A phenylalanine on a short loop, followed directly by a pair of prolines, sits in the middle of the site used here on vacuolar protein-sorting-associated protein 25 from Mucoromycota. The binder is a 65-residue minibinder that meets this site with its second and third helices. All structures and binding effects described here are computed, not measured.

Target sequence: MSSREFEFPAIHDFPPFYTRQPTETTWQSQAQQWMDLILQYARHHRMFTLSLHQATSPGESPLFENARLQRRLSEETLQEIVELMVQQGTAKWDNGKSQALLFWHKAEDWAEILLQWVNKCGLNNTIVTFYEITQGDLAVDQEFYGMPASVLQVCLQVLVKRGVAQIFKGSGDSDDMGIKFFQ

Starting binder: MNMTREELRKEIKKMWDEAGPKTWQEHFNVFKAAREFGRKASKEPGELEEKVPEIIEEIYKEEQK

Backbone model:
Amino acid sequence: MSSREFEFPAIHDFPPFYTRQPTETTWQSQAQQWMDLILQYARHHRMFTLSLHQATSPGESPLFENARLQRRLSEETLQEIVELMVQQGTAKWDNGKSQALLFWHKAEDWAEILLQWVNKCGLNNTIVTFYEITQGDLAVDQEFYGMPASVLQVCLQVLVKRGVAQIFKGSGDSDDMGIKFFQ
Amino acid sequence: MNMTREELRKEIKKMWDEAGPKTWQEHFNVFKAAREFGRKASKEPGELEEKVPEIIEEIYKEEQK
């Protein structure tokens, strides 16, 4: 499964796909197809973050550049697309607008996935570290494995707001942080 | 079938013009049909199909003038 190469859709070979379309209805369709493609690609590669400048630099990304066509999406157009993703809850700006967090499951859906894992593993009412969630032996087969702390924190805040979990801060970096899921 | 690039371009241009008012979706549908046509017309893998994006780009640029 994970060794399979990502199959790009036909529109990735359509040269006008790489030029921001001038009419609003055409732009909306173009942008939606880029947003869908970004999320499919990110899920396939377990990619949680996107550096806009780096990703649109020559030779850097097979997603945003088609070398055979000699076409590459501009950083300006990608920024417009990510802004739409933020409005839809599938991305969040990080580090200003130079980097985006990608939510190929929405934060609320990630929260539910985490709750199901906690229940299945019997981890309710214990303090679970961020390390155990993202890199621990019990999590190795889960879609959130490898998730950066910044994305995890957004997802866990959903549960904290609902009153079904509490985050505990340690000293130092995010590896010292933990969360307790109630019940 | 031993179709030249010029013959392929003529067929694709015909498909393109027959689409009528050119919405984004109609342009993309023509592109998909042209790729399928090129794939079926190829004697060797990718021979004509690989030329289709270049041809579509030429036609598209002519219309953007």
């Amino acid at each position: 499964m994970s060794s399979r190469e990502f199959e790009f859709p036909a529109i990735h070979d359509f040269p006008p796909f790489y030029t921001r379309q001038p009419t609003e209805t055409t732009w909306q369709s173009q942008a939606q197809q880029w947003m869908d493609l970004i999320l499919q690609y990110a899920r396939h590669h377990r990619m949680f973050t996107l550096s806009l400048h780096q990703a649109t630099s020559p030779g850097e990304s097979p997603l945003f550049e088609n070398a055979r066509l000699q076409r590459r999406l501009s950083e300006e157009t990608l920024q417009e697309i990510v802004e739409l993703m933020v409005q839809q809850g599938t991305a969040k700006w990080d580090n200003g607008k130079s980097q985006a967090l990608l939510f190929w499951h929405k934060a609320e859906d990630w929260a539910e996935i985490l709750l199901q894992w906690v229940n299945k593993c019997g981890l309710n009412n214990t303090i679970v570290t961020f390390y155990e969630i993202t890199q621990g032996d019990l999590a190795v087969d889960q879609e959130f494995y490898g998730m950066p702390a910044s994305v995890l924190q957004v997802c866990l805040q959903v549960l904290v707001k609902r009153g079904v979990a509490q985050i505990f801060k340690g000293s130092g970096d995010s590896d010292d942080m933990g969360i307790k899921f109630f019940q | 079938m031993n179709m030249t690039r010029e013959e392929l371009r003529k067929e694709i241009k015909k498909m393109w013009d027959e689409a009528g008012p050119k919405t984004w979706q109609e342009h993309f549908n023509v592109f998909k049909a042209a790729r399928e046509f090129g794939r079926k017309a190829s004697k060797e893998p990718g021979e004509l199909e690989e030329k289709v994006p270049e041809i579509i780009e030429e036609i598209y640029k002519e219309e953007q003038k």

At the start, binder residues W24, F28 and F31 on helix 2 and I56 on helix 3 gather around that phenylalanine, target F14. Helix 3 also reaches target P15, P16, Q21, L69 and R71. Each step alters the incumbent, the best design so far, and is compared with it.

Step 1 is W24L on helix 2, where the tryptophan lies against target I11, F14, P16, F17, Q21, T26 and Q30. When W24L is modeled, the complex with the target is destabilized, and the starting design stays. The variant cannot be placed reliably on the target. Leucine is hydrophobic too, but probably too small to span the surface that the broad indole ring covers.

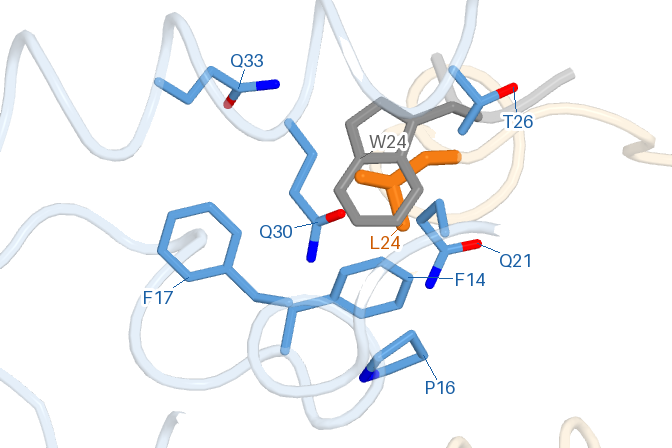
W24L beside target F14, P16, F17, Q21, T26, Q30 and Q33, with the old side chain gray, the new one orange and target residues blue. Each close-up shows one of several predicted models, with close polar atoms joined by dashes; a bond that most other predictions lack is treated as absent in the text.

Step 2, F28Y, adds a hydroxyl to a helix 2 ring that rests on target A10, I11 and F14. The replacement is predicted to be unfavorable for binding and is dropped. No dependable arrangement of the complex emerges. A plausible reason is that this nonpolar patch offers the hydroxyl neither room nor a hydrogen-bond partner.

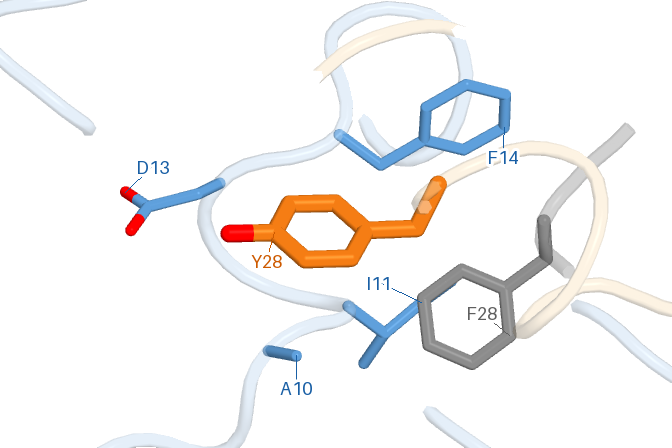
F28Y with target A10, I11, D13 and F14.

Step 3, E50R, reverses the charge of a helix 3 glutamate that only grazes target R68. The E50R variant is expected to show weaker binding than the incumbent. Its position on the target is uncertain, but an arginine this close to target R68 could turn a mild attraction into repulsion.

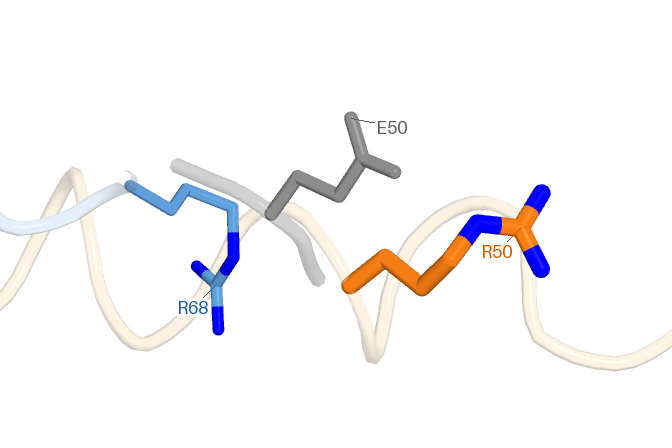
E50R with target R68.

Step 4, E50Q, gives the same glutamate near target R68 a neutral amide of similar size. For this variant, predicted affinity relative to the incumbent falls, so E50 stays. The new contacts are unresolved. Since removing the charge and reversing it both cost something, the acid may contribute an attraction that needs little direct contact.

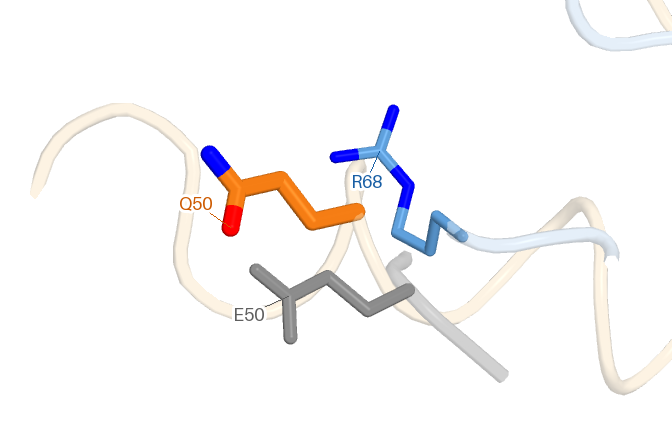
E50Q with target R68.

Step 5 is P53R, at a helix 3 proline that sits against target L69. As far as binding the target goes, P53R is predicted to be highly detrimental, and the proline is kept. The model finds no convincing fit. A long, charged side chain is probably hard to accommodate where a compact ring meets a leucine, and the local backbone may change as well.

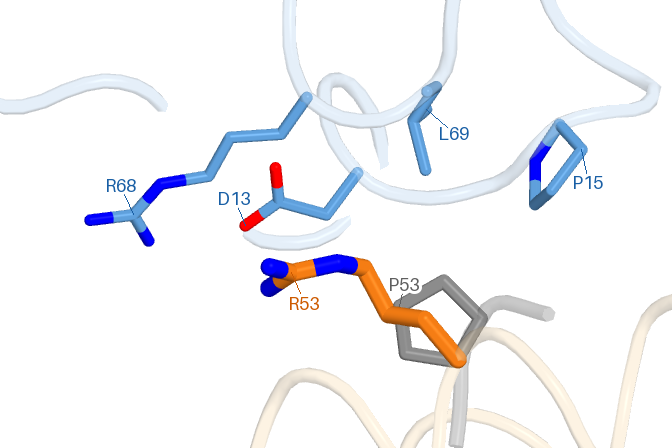
P53R with target D13, P15, R68 and L69.

Step 6 combines R35F and Y60Q. Binder R35 on helix 2 forms a salt bridge with target D13, while Y60 on helix 3 leans on target P16 and hydrogen-bonds to target Q21. As for this pair, the binder ends up binding worse in the prediction, and neither replacement is kept. The binding geometry is unclear. Losing the salt bridge or the ring against the proline could be responsible, but the effects cannot be separated.

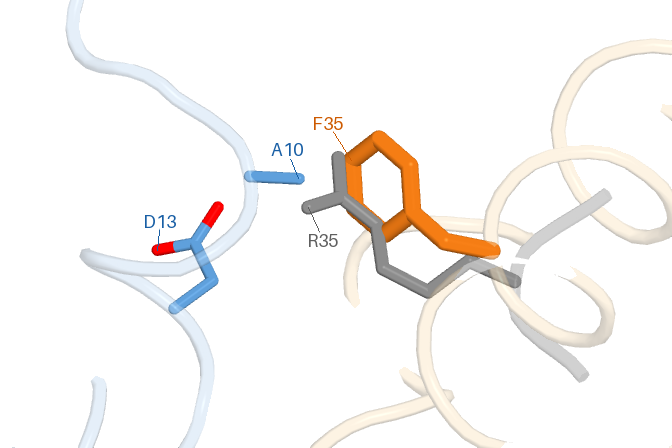
R35F with target A10 and D13.

Step 7 pairs H27Q with Y60F. Binder H27 on helix 2 just brushes target F14, and Y60 has its ring on target P16 and its hydrogen bond to target Q21. When the pair is modeled, the complex is essentially unaffected, and the incumbent stays. Q27 still brushes target F14, and F60 keeps the contact with target P16 without the hydrogen bond. This suggests that the ring at binder position 60 matters more than the hydroxyl, although the replacements could offset each other.

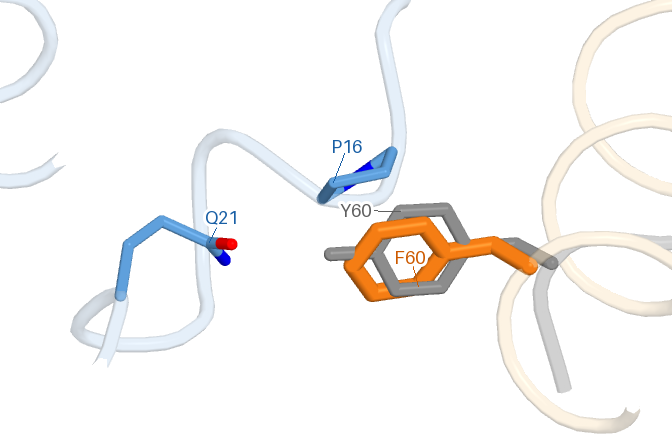
Y60F with target P16 and Q21.

Step 8, R35L, replaces the arginine that pairs with target D13, this time on its own. R35L is predicted to be favorable for binding, and the variant becomes the incumbent. L35 makes only glancing contact with target A10, while binder W24 gains a hydrogen bond to target Q33. The salt bridge appears dispensable here. Leucine may let helix 2 settle a little differently, which would make the benefit indirect.

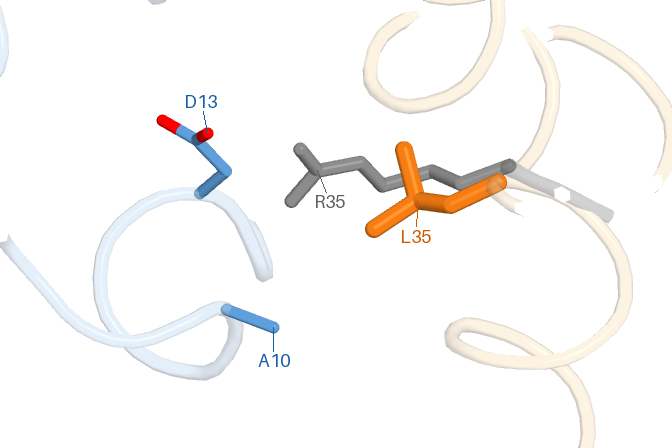
R35L with target A10 and D13.

Step 9 is F31Y, at a helix 2 ring lying against target D13 and F14. The F31Y variant is expected to show binding on par with the incumbent and is not carried forward. Y31 keeps those contacts, reaches target P15 and hydrogen-bonds to the backbone of target D13, while a backbone hydrogen bond between binder E50 and target R68 disappears. The position seems to have room for a hydroxyl, with gains and losses perhaps cancelling.

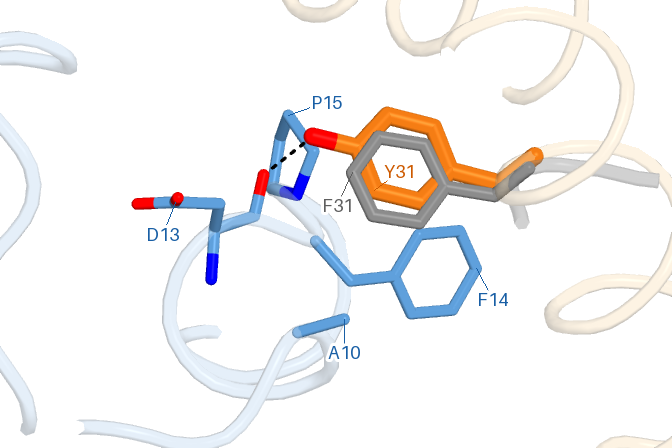
F31Y with target A10, D13, F14 and P15.

Step 10 combines F28S and E57I. Binder F28 covers target A10, I11 and F14, and E57 on helix 3 rests on target P15 and forms a salt bridge with target R71. For this variant, computed affinity relative to the incumbent falls steeply, and both replacements are discarded. No trustworthy placement is found. The pair removes a large nonpolar surface and a charge partner at once, and either loss may account for the drop.

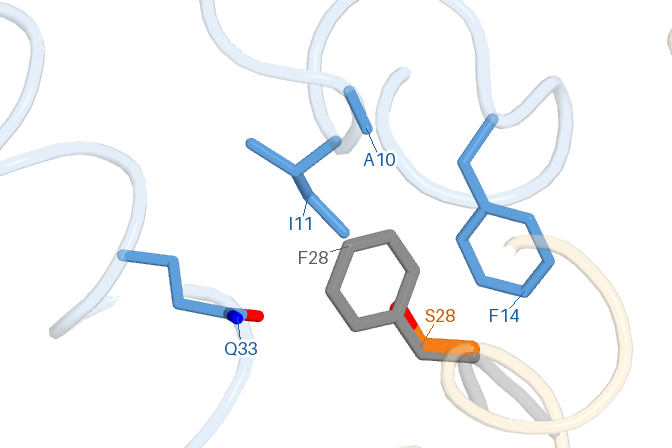
F28S, laid onto the earlier design's pose, with target A10, I11, F14 and Q33.

Step 11, H27A, trims the histidine at the edge of target F14 to a methyl group. As far as modeled binding goes, H27A is strongly detrimental and is not kept. The variant has no well-defined position on the target, and the histidine's light contact does not explain so large a loss. Bulk here may support the neighboring aromatic residues of the binder, a role that glutamine could have filled in step 7.

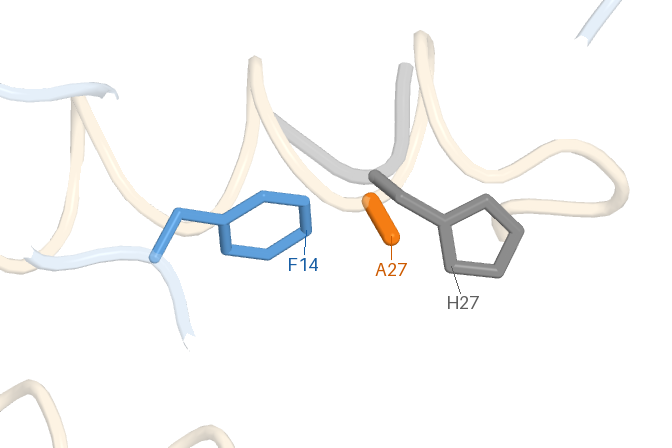
H27A with target F14.

Step 12, H27Y, puts a larger ring in place of the same histidine beside target F14. As for H27Y, the binder ends up with far better predicted binding, and the new incumbent carries both Y27 and L35. Y27 itself still only skims target F14. Elsewhere, binder Y60 now lies against target Q21, and the backbone hydrogen bond between binder E50 and target R68 is lost. These contacts hardly explain the size of the gain, but the results with alanine, glutamine and tyrosine all fit the idea that bulk here braces the binding face.

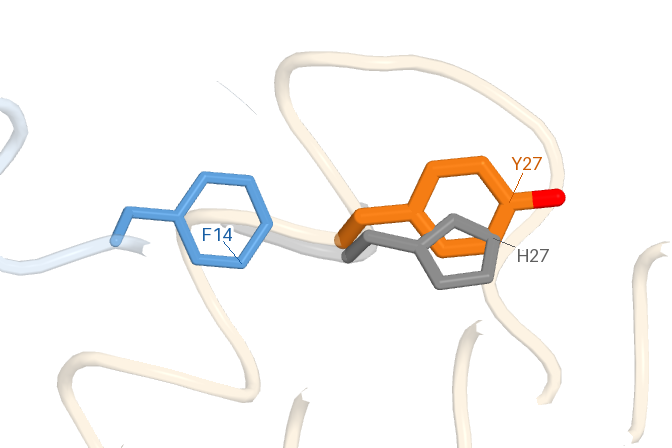
H27Y with target F14.

Step 13 combines L35R and K61E. Binder L35 has no lasting target contact in the incumbent, and K61 on helix 3 holds a positive charge close to target R71. When the pair is modeled, the complex is stabilized, and both replacements join Y27 in the incumbent. The restored R35 again forms its salt bridge with target D13, while E61 makes no persistent contact. Relief of repulsion near target R71 is a likely contributor, given that leucine outperforms arginine in step 8, but neither replacement is tested alone in this background.

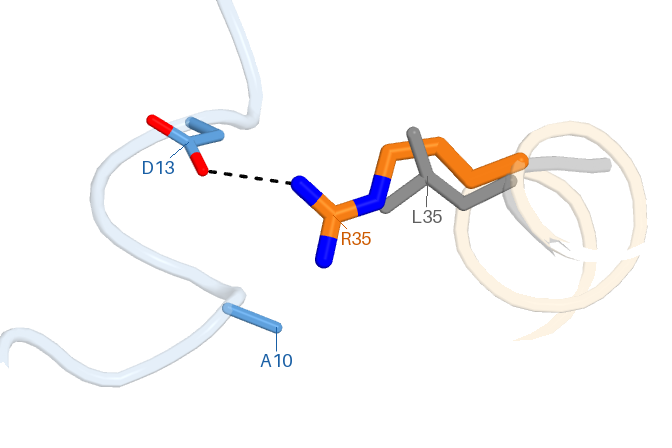
L35R with target A10 and D13.

Step 14, F31M, exchanges the ring against target D13 and F14 for a flexible, sulfur-containing chain. F31M is predicted to be very unfavorable for binding, so F31 stays. The model cannot settle on a bound arrangement. With tyrosine tolerated here, the likely requirement is a flat, rigid ring, which hydrophobicity alone does not supply.

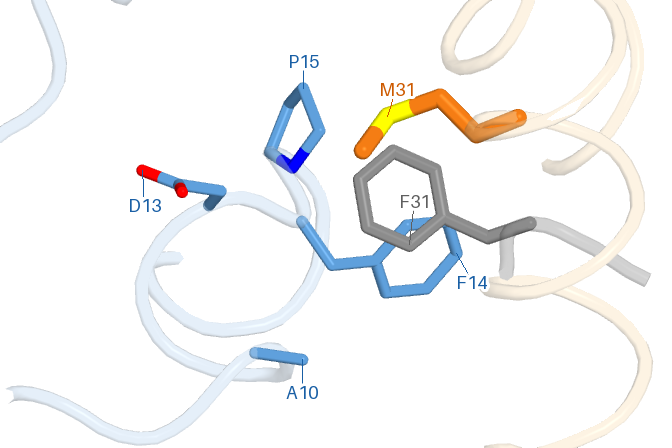
F31M with target A10, D13, F14 and P15.

Step 15, E57D, shortens the acid that touches target P15 and pairs with target R71. The E57D variant is expected to bind about as well as the incumbent, which keeps E57. D57 preserves both the proline contact and the salt bridge. The long target arginine can probably adjust to either acid.

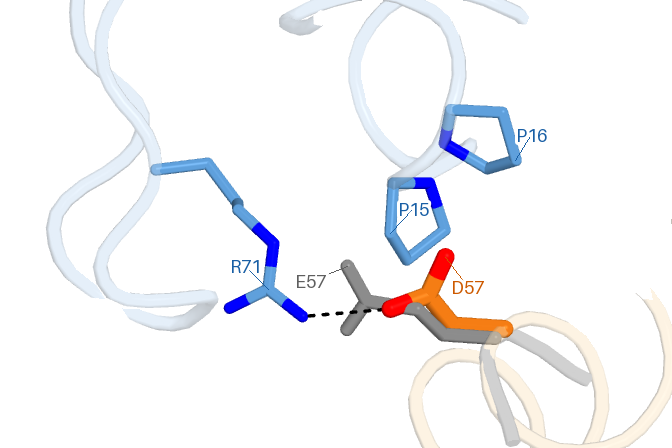
E57D with target P15, P16 and R71.

Step 16, F31Q, places a polar amide where the binder's phenylalanine meets target D13 and F14. For the F31Q variant, predicted affinity relative to the incumbent falls sharply, and the replacement is dropped. Its contacts cannot be assigned with confidence. Like methionine, glutamine lacks a ring, which supports the inference that this position needs an aromatic side chain.

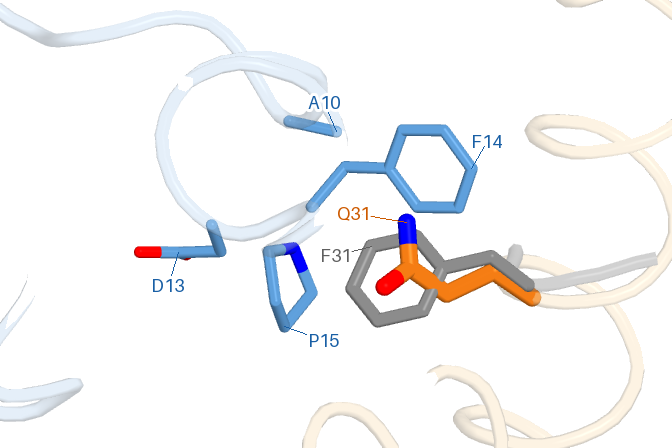
F31Q, laid onto the earlier design's pose, with target A10, D13, F14 and P15.

The best design overall is the incumbent from step 13. It differs from the start by H27Y and K61E, since position 35 has returned to arginine. It is predicted to bind far better than the starting design, and its interface is modeled with confidence.

Final binder: MNMTREELRKEIKKMWDEAGPKTWQEYFNVFKAAREFGRKASKEPGELEEKVPEIIEEIYEEEQK

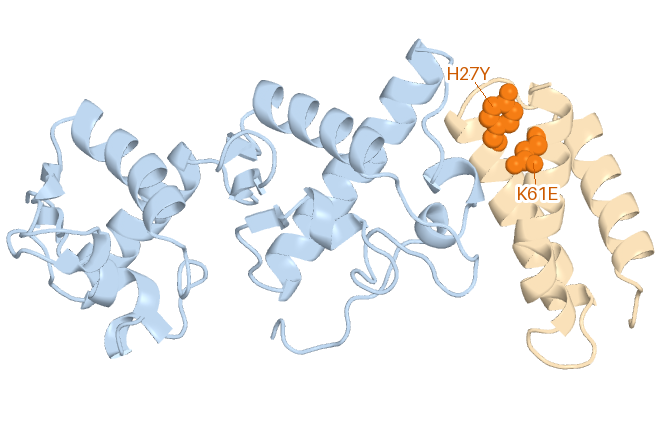
The whole final complex, with the target pale blue, the binder pale orange and the side chains changed by H27Y and K61E as orange spheres.

The predictions favor a binder that surrounds target F14 with aromatic side chains from helix 2, joined by I56 from helix 3. Binder W24 spreads across the site and hydrogen-bonds to target Q33, F28 covers target A10 and I11, and position 31 takes phenylalanine or tyrosine. Tyrosine is the preferred residue among those tried at position 27, despite its slight contact with the target.

On helix 3, the models favor compact P53 against target P15 and L69, a ring at position 60 against target P16, glutamate at 50 near target R68, and either acid at 57 opposite target R71. Glutamate at binder position 61 is favored together with R35, whose salt bridge to target D13 appears optional. The changes to avoid are shrinking binder residue 24, cutting 27 back to alanine, adding a hydroxyl at 28, removing the ring at 31, and bringing positive charge near the target's arginines.